The nanobody covered a mostly helical patch of its target, ABC-three component system middle component 7 from Selenomonas. Leucine, isoleucine and alanine side chains made much of this surface hydrophobic, with acidic and other polar residues among them, and loops and strands completed the site.

Target sequence: MRFPSKFTPYANSIFIYFPKILSLLNERDRTPAELIDELQIEAQELGDFISALNCLYALRQIDFNEKGMALHYVDKT

Starting nanobody sequence: EVQLVESGGGLVQAGESLRLSCAASGSTSNILLMGWYRQPPGKQREGVAAILVTGSASYAESVKGRFAISKANAKNTVYLQMNSLRPEDTAVYYCKVQKFRSEYWGQGTQVTVSS

The two are predicted to dock like this:
Amino acid sequence: MRFPSKFTPYANSIFIYFPKILSLLNERDRTPAELIDELQIEAQELGDFISALNCLYALRQIDFNEKGMALHYVDKT
Amino acid sequence: EVQLVESGGGLVQAGESLRLSCAASGSTSNILLMGWYRQPPGKQREGVAAILVTGSASYAESVKGRFAISKANAKNTVYLQMNSLRPEDTAVYYCKVQKFRSEYWGQGTQVTVSS
């Protein structure tokens, strides 16, 4: 379990993806593959990127759309 | 669930080549990455090469220019072409498949490079 604290800026690396993911999903639903392409995610980043997606999913900020193929931003305005 | 079957390992002389194969079966939709990792004797598992769903490939610095990863069209099969092999490439090589919410590993195939 990792929380931001005065000792560990390390957890912030996952949080850098949150606004990027949500900004794209605010425009329209996107598959994980589309997000990887548009955010130019490299192989070394994929683990952190997947962790970021799982975190947003667990917080109910994103969910699968009706067809289950793409992610959508649950409470966008 | 995804089943992974690796093949192509063996014993070779330094400077020779090997080609590893990894075939994925089962629930193969929505794969984001396929890749190769290795565990040298007495060391931790380390990344070797990966190919993203976008088609972009990435390599560990120690294998750039010698190893090439590729993926067969319409097959869920990834290959690792290993050229100019060195004794330090000796390891058990593992195939990995990454999906959004899960990852899967092969059984491993031994590669031994003698001088």
């Amino acid at each position: 379990m990792r929380f931001p604290s005065k000792f560990t800026p390390y957890a912030n690396s996952i949080f850098i993806y949150f606004p990027k993911i949500l900004s794209l999903l605010n425009e329209r639903d996107r598959t994980p593959a589309e997000l990887i392409d548009e955010l130019q995610i490299e192989a070394q980043e994929l683990g952190d990127f997947i962790s970021a997606l799982n975190c947003l999913y667990a917080l109910r900020q994103i969910d699968f759309n009706e067809k289950g193929m793409a992610l959508h931003y649950v409470d966008k305005t | 669930e995804v089943q992974l079957v690796e093949s192509g390992g063996g014993l070779v002389q330094a400077g020779e080549s090997l080609r590893l194969s990894c075939a994925a079966s089962g629930s193969t939709s929505n794969i984001l990455l396929m890749g190769w990792y290795r565990q040298p004797p007495g060391k931790q598992r380390e990344g070797v090469a990966a190919i993203l769903v976008t088609g972009s490939a990435s390599y560990a610095e120690s294998v750039k220019g010698r190893f090439a990863i590729s993926k067969a069209n319409a097959k869920n099969t990834v290959y690792l072409q290993m050229n100019s092999l060195r004794p330090e490439d000796t390891a058990v090589y593992y195939c990995k498949v990454q999906k959004f919410r899960s990852e899967y590993w092969g059984q491993g195939t031994q590669v031994t490079v003698s001088s």

Residues are numbered sequentially along each chain, without an antibody numbering scheme. At the start, the binder met the target through L32 and L33 in CDR1, L52, V53 and T54 in CDR2, and F100 and R101 in CDR3. Each round made one or more replacements in the best design so far. All structures were predicted, and the effect of each replacement was inferred from those predictions rather than measured.

## Round 1: L33S/R101I

Binder L33 in CDR1, which lay against target L46, became serine, while R101 in CDR3, which rested on target Y57, became isoleucine. The variant ranked about level with the starting design and was not kept. S33 only grazed L46, and I101 still met Y57, suggesting that this contact did not need arginine's charge.

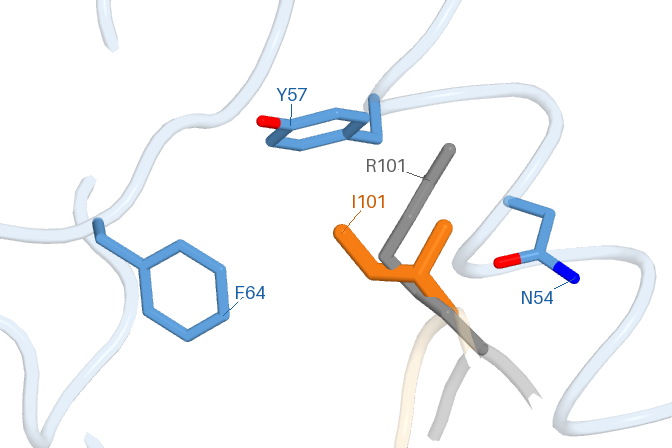
R101I is shown with target N54, Y57 and F64, with the old side chain gray, the new one orange and target residues blue. Throughout, dashed lines are the polar contacts of just the one model drawn; the description keeps to bonds found in a majority of the models.

## Round 2: A57I

Binder A57 in CDR2 had no consistent contact with the target. Replacing it with isoleucine gave a design that ranked higher and became the best so far. I57 itself only brushed target A43, but binder S56 gained a hydrogen bond to the A43 backbone, S58 settled against A43, and R101 reached target F64. The branched side chain probably helped indirectly, by positioning its neighbours.

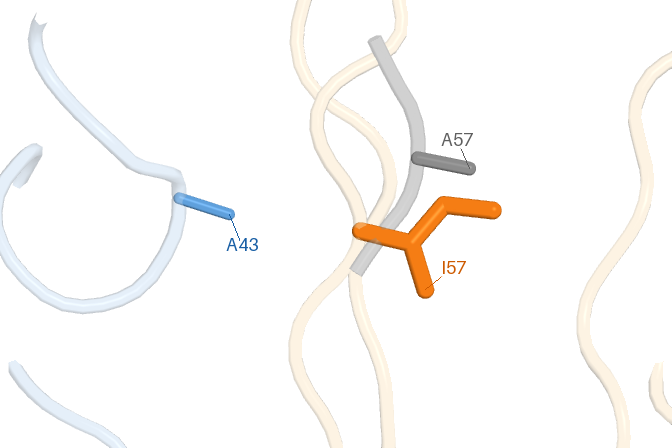
A57I is shown beside target A43.

## Round 3: V53F

Binder V53 in CDR2, in faint contact with target A33, was enlarged to phenylalanine. This design ranked far lower, and valine stayed. The nanobody could not be placed confidently on the target, so no contacts explained the drop. The loop, in this sequence context, may have been unable to accommodate the ring.

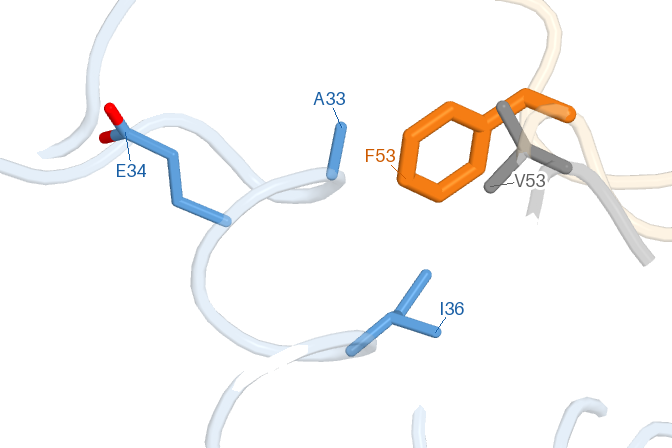
V53F is shown with target A33, E34 and I36.

## Round 4: S58N/R101P

Binder S58 in CDR2 had touched target F3, A43 and Q44. R101 in CDR3 had formed a hydrogen bond to target N54 and leaned on Y57 and F64. With asparagine and proline in their places, the design ranked higher, and both replacements were carried forward.

N58 retained A43 and Q44, and P101 retained only F64, but binder Q98 and F100 both gained contact with target I50. Proline restricts the backbone and may have held CDR3 in a better-fitting shape, although its effect could not be separated from that of N58.

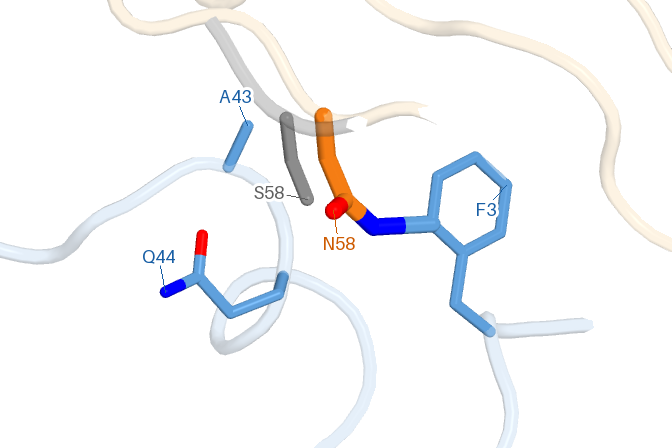
S58N is shown with target F3, A43 and Q44.

## Round 5: P101L

Leucine replaced the binder's new proline, which sat against target F64. The result ranked far lower and was discarded. L101 reached both Y57 and F64, and binder T54 regained target I36, but binder L52, Q98 and F100 lost target I36, L46 and I50, respectively. Proline's influence on loop shape seemed to matter more than extra local contact.

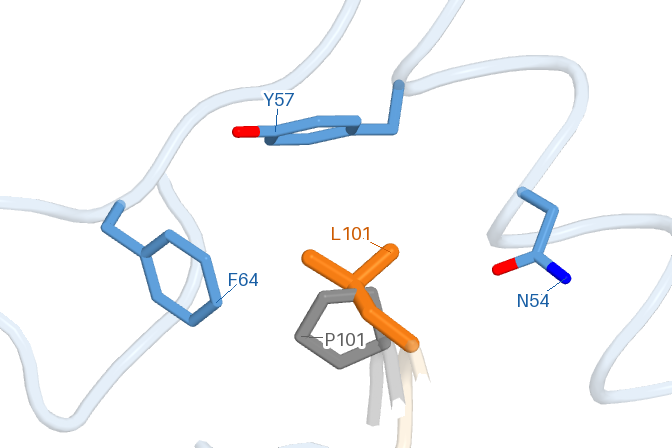
P101L is shown with target N54, Y57 and F64.

## Round 6: Q98W

Binder Q98 in CDR3 lay across target L46 and I50. Tryptophan here ranked far lower, so glutamine remained. W98 touched target I36 and I50, and the whole nanobody shifted. Binder F100 and P101 picked up target Y57, while F100 left I50 and binder L52 left E42. The bulky indole apparently fitted only by displacing the rest of the interface.

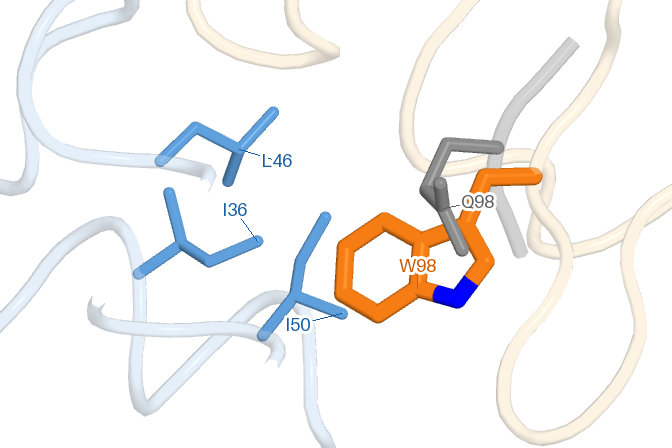
Q98W is shown with target I36, L46 and I50.

## Round 7: L52V

Binder L52 in CDR2, which contacted target I36, E42, A43 and L46, was shortened to valine. The ranking hardly moved, and leucine was retained. V52 reached only A43, while binder Q98 lost target L46 and F100 lost I50. The contacts did not explain why these losses cost so little, a reminder that a drawn contact need not be an important one.

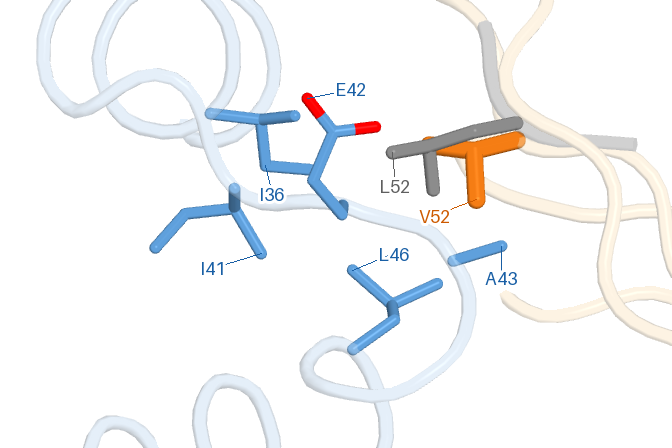
L52V is shown with target I36, I41, E42, A43 and L46.

## Round 8: L33W

Tryptophan took the place of binder L33, the CDR1 residue next to target L46. The design ranked far below the best so far and was dropped. W33 still met L46, and binder F100 gained target Y57, but binder L52, N58 and Q98 lost target I36, Q44 and L46, respectively. The large ring probably crowded its neighbours away from the surface.

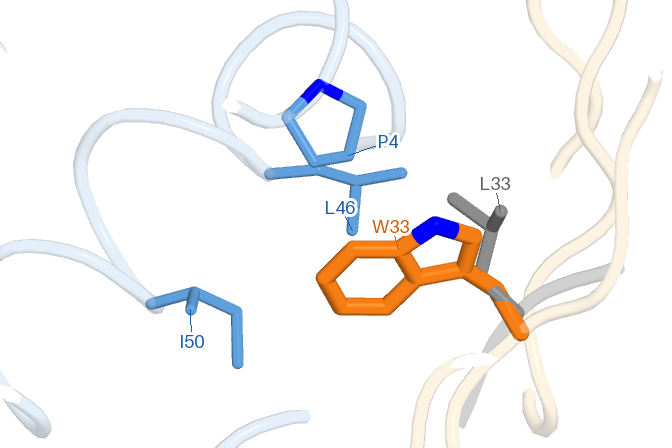
L33W is shown with target P4, L46 and I50.

## Round 9: L32Y

Binder L32 in CDR1 was nestled against target P32, A33 and I36. With tyrosine there, the design ranked far lower and was set aside. No reliable binding arrangement emerged. A plausible reading was that this nonpolar spot suited leucine better than a longer, rigid ring ending in a hydroxyl group.

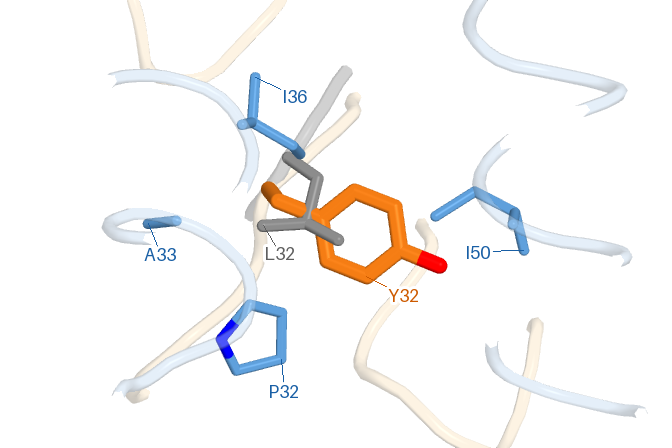
L32Y is shown with target P32, A33, I36 and I50.

## Round 10: K96I/E103L

Binder K96 and E103, charged CDR3 residues with no steady hold on the target, became isoleucine and leucine. The pair ranked lower, so the charges stayed. Neither new side chain made a lasting contact, leaving the decline unexplained at the interface. The original residues may have supported the shape of the loop.

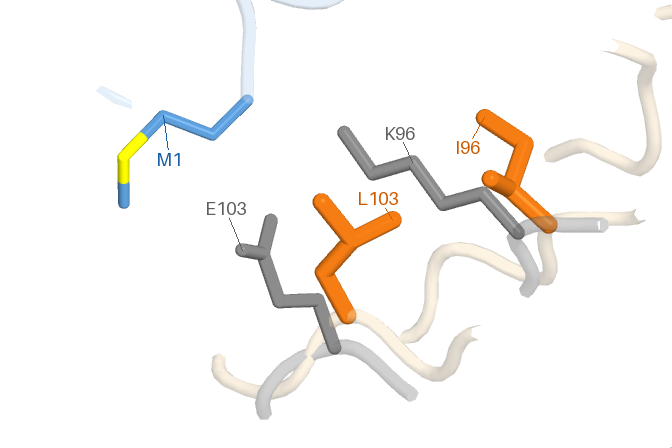
K96I/E103L is shown with target M1.

## Round 11: Q98M/F100Y

In CDR3, binder Q98 had touched target L46 and I50, while F100 sat among target P32, I50, L53, N54, F64 and L71. Changing them to methionine and tyrosine lowered the ranking, and neither was adopted.

M98 lost L46 and only skimmed I50. Y100 kept most of the ring's contacts and formed a hydrogen bond to N54, but lost L71. A hydroxyl can be costly to bury in a largely hydrophobic pocket, though the weaker packing at position 98 could equally have been responsible.

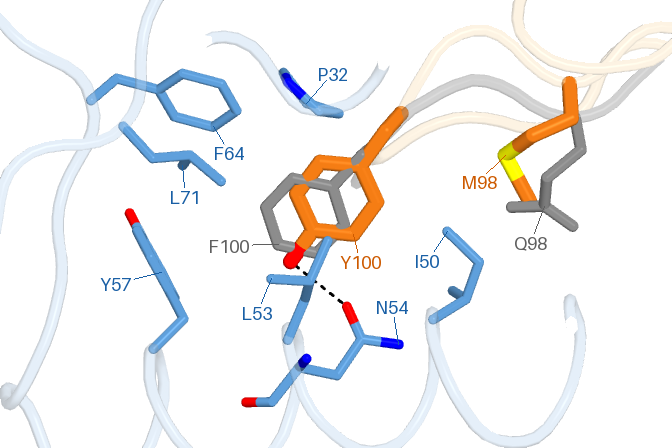
Q98M/F100Y is shown with target P32, I50, L53, N54, Y57, F64 and L71.

## Round 12: V53F

Binder V53, still just grazing target A33, was again replaced with phenylalanine, now in a design carrying S58N/R101P. This time it ranked higher and became the best design so far. F53 packed against target A33 and I36, while binder T54 lost target D37.

The ring probably covered hydrophobic surface that valine could scarcely reach. Since only S58N/R101P distinguished this variant from that of round 3, the pair may have seated the nanobody in a way that gave the ring room.

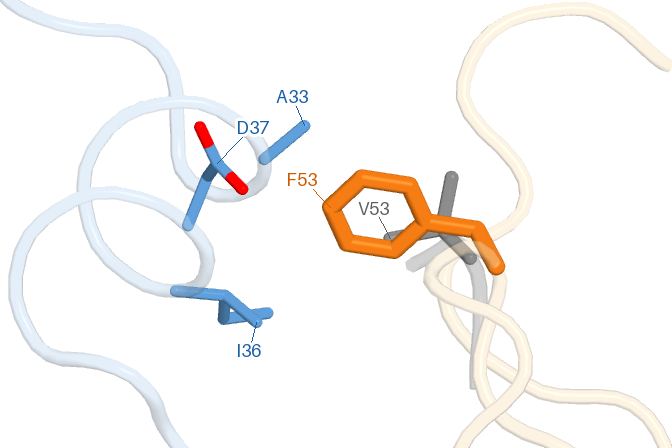
V53F is shown with target A33, I36 and D37.

## Round 13: L52V/F100V

Valine replaced both binder L52, which touched target E42, A43 and L46, and binder F100, which occupied the pocket around target I50, L53 and F64. The variant ranked far lower and was rejected. Its position on the target was too uncertain to assign contacts. Because L52V alone had been tolerated earlier, the likelier cause was the loss of the ring that filled the pocket.

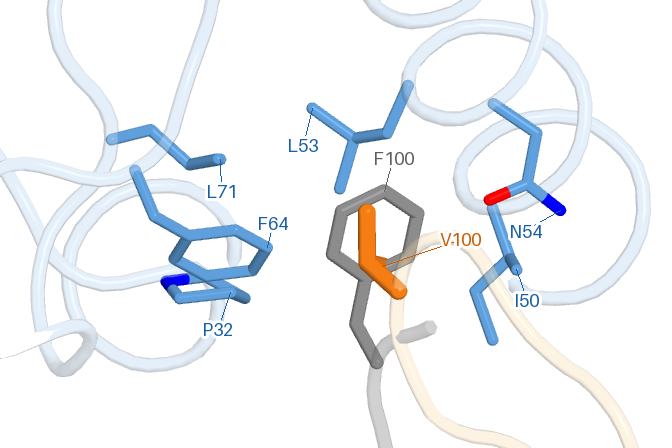
F100V is shown with target P32, I50, L53, N54, F64 and L71.

## Round 14: L33A

Binder L33, still lying against target L46, was trimmed to alanine. The two designs ranked about equally, and leucine stayed. The alanine made only glancing contact with L46, and nothing else changed. Together with the serine and tryptophan variants, this suggested that the position could spare bulk much more easily than accept it.

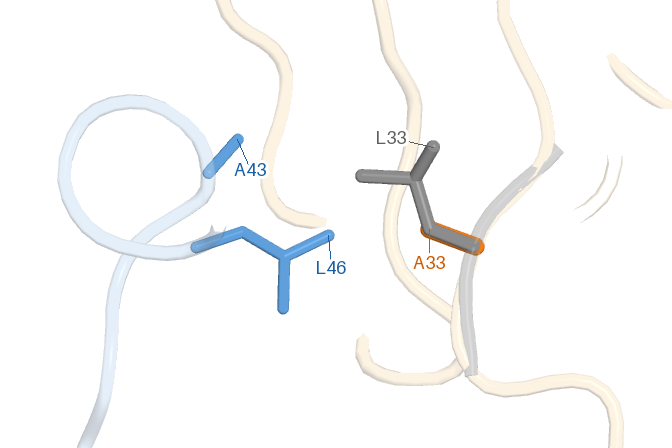
L33A is shown with target A43 and L46.

## Round 15: L52V

Binder L52, in contact with target E42, A43 and L46, was changed to valine on its own, now beside F53. The ranking was essentially unchanged, and the replacement was not carried forward. V52 again touched only A43. Leucine's longer reach appeared dispensable, which strengthened the case that F100V had driven the fall in round 13.

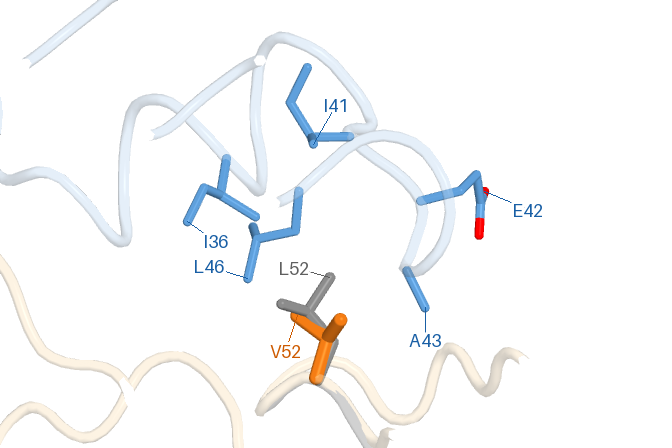
L52V is shown with target I36, I41, E42, A43 and L46.

## Round 16: Q98H/P101Y

Histidine replaced binder Q98, which lay on target L46 and I50, and tyrosine replaced P101, which met target F64. This combination ranked far lower and was not retained. The prediction gave no dependable placement of the nanobody. Either ring could have disturbed CDR3, as single replacements at both positions had already fared badly.

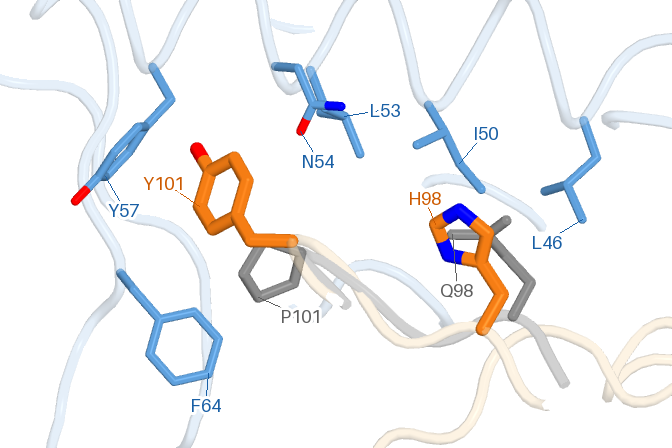
Q98H/P101Y is shown with target L46, I50, L53, N54, Y57 and F64.

## Round 17: S102G

Binder S102 in CDR3, which had no regular contact with the target, became glycine. The design ranked on a par with the best so far, and serine was kept. G102 made no steady contact either, so the small side chain probably contributed little.

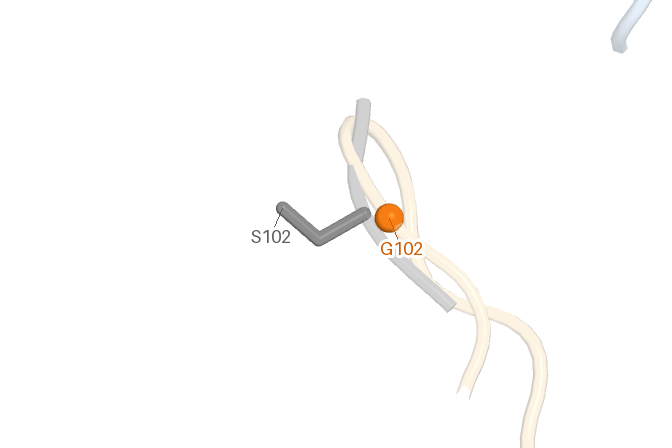
S102G is shown with no target residue near enough to be drawn.

## The final design and what the target favored

The overall best design came from round 12 and carried V53F/A57I/S58N/R101P. It ranked far higher than the starting nanobody, and its interface was predicted with confidence.

Final sequence: EVQLVESGGGLVQAGESLRLSCAASGSTSNILLMGWYRQPPGKQREGVAAILFTGSINYAESVKGRFAISKANAKNTVYLQMNSLRPEDTAVYYCKVQKFPSEYWGQGTQVTVSS

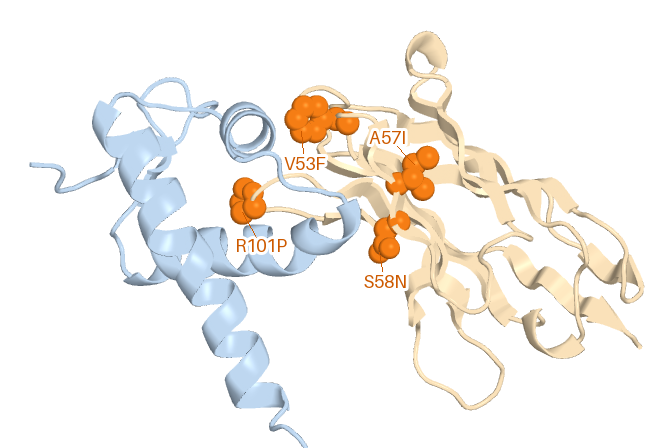
The final complex is shown with the target pale blue, the binder pale orange and the side chains that differ from the start as orange spheres.

The predictions favored closely fitted hydrophobic side chains at the heart of the interface. Binder F100 filled the pocket formed by target P32, I50, L53, N54, F64 and L71. Binder L32 and F53 covered target A33 and I36, although F53 helped only once S58N/R101P was present. On the more polar side, binder S56 formed hydrogen bonds to target E42 and the A43 backbone, apparently supported by a branched residue at 57, while N58 lay against A43 and Q44. In CDR3, the preferred residues were a slender glutamine at 98, over target L46 and I50, and a rigid proline at 101, beside F64.

Smaller side chains were tolerated at binder positions 33, 52 and 102, but brought no gain. The predictions argued against tryptophan at 33 or 98, tyrosine at 32 and giving up proline at 101. On the less direct evidence of paired replacements, they also favored leaving K96 and E103 charged and keeping a full-sized, nonpolar ring at 100.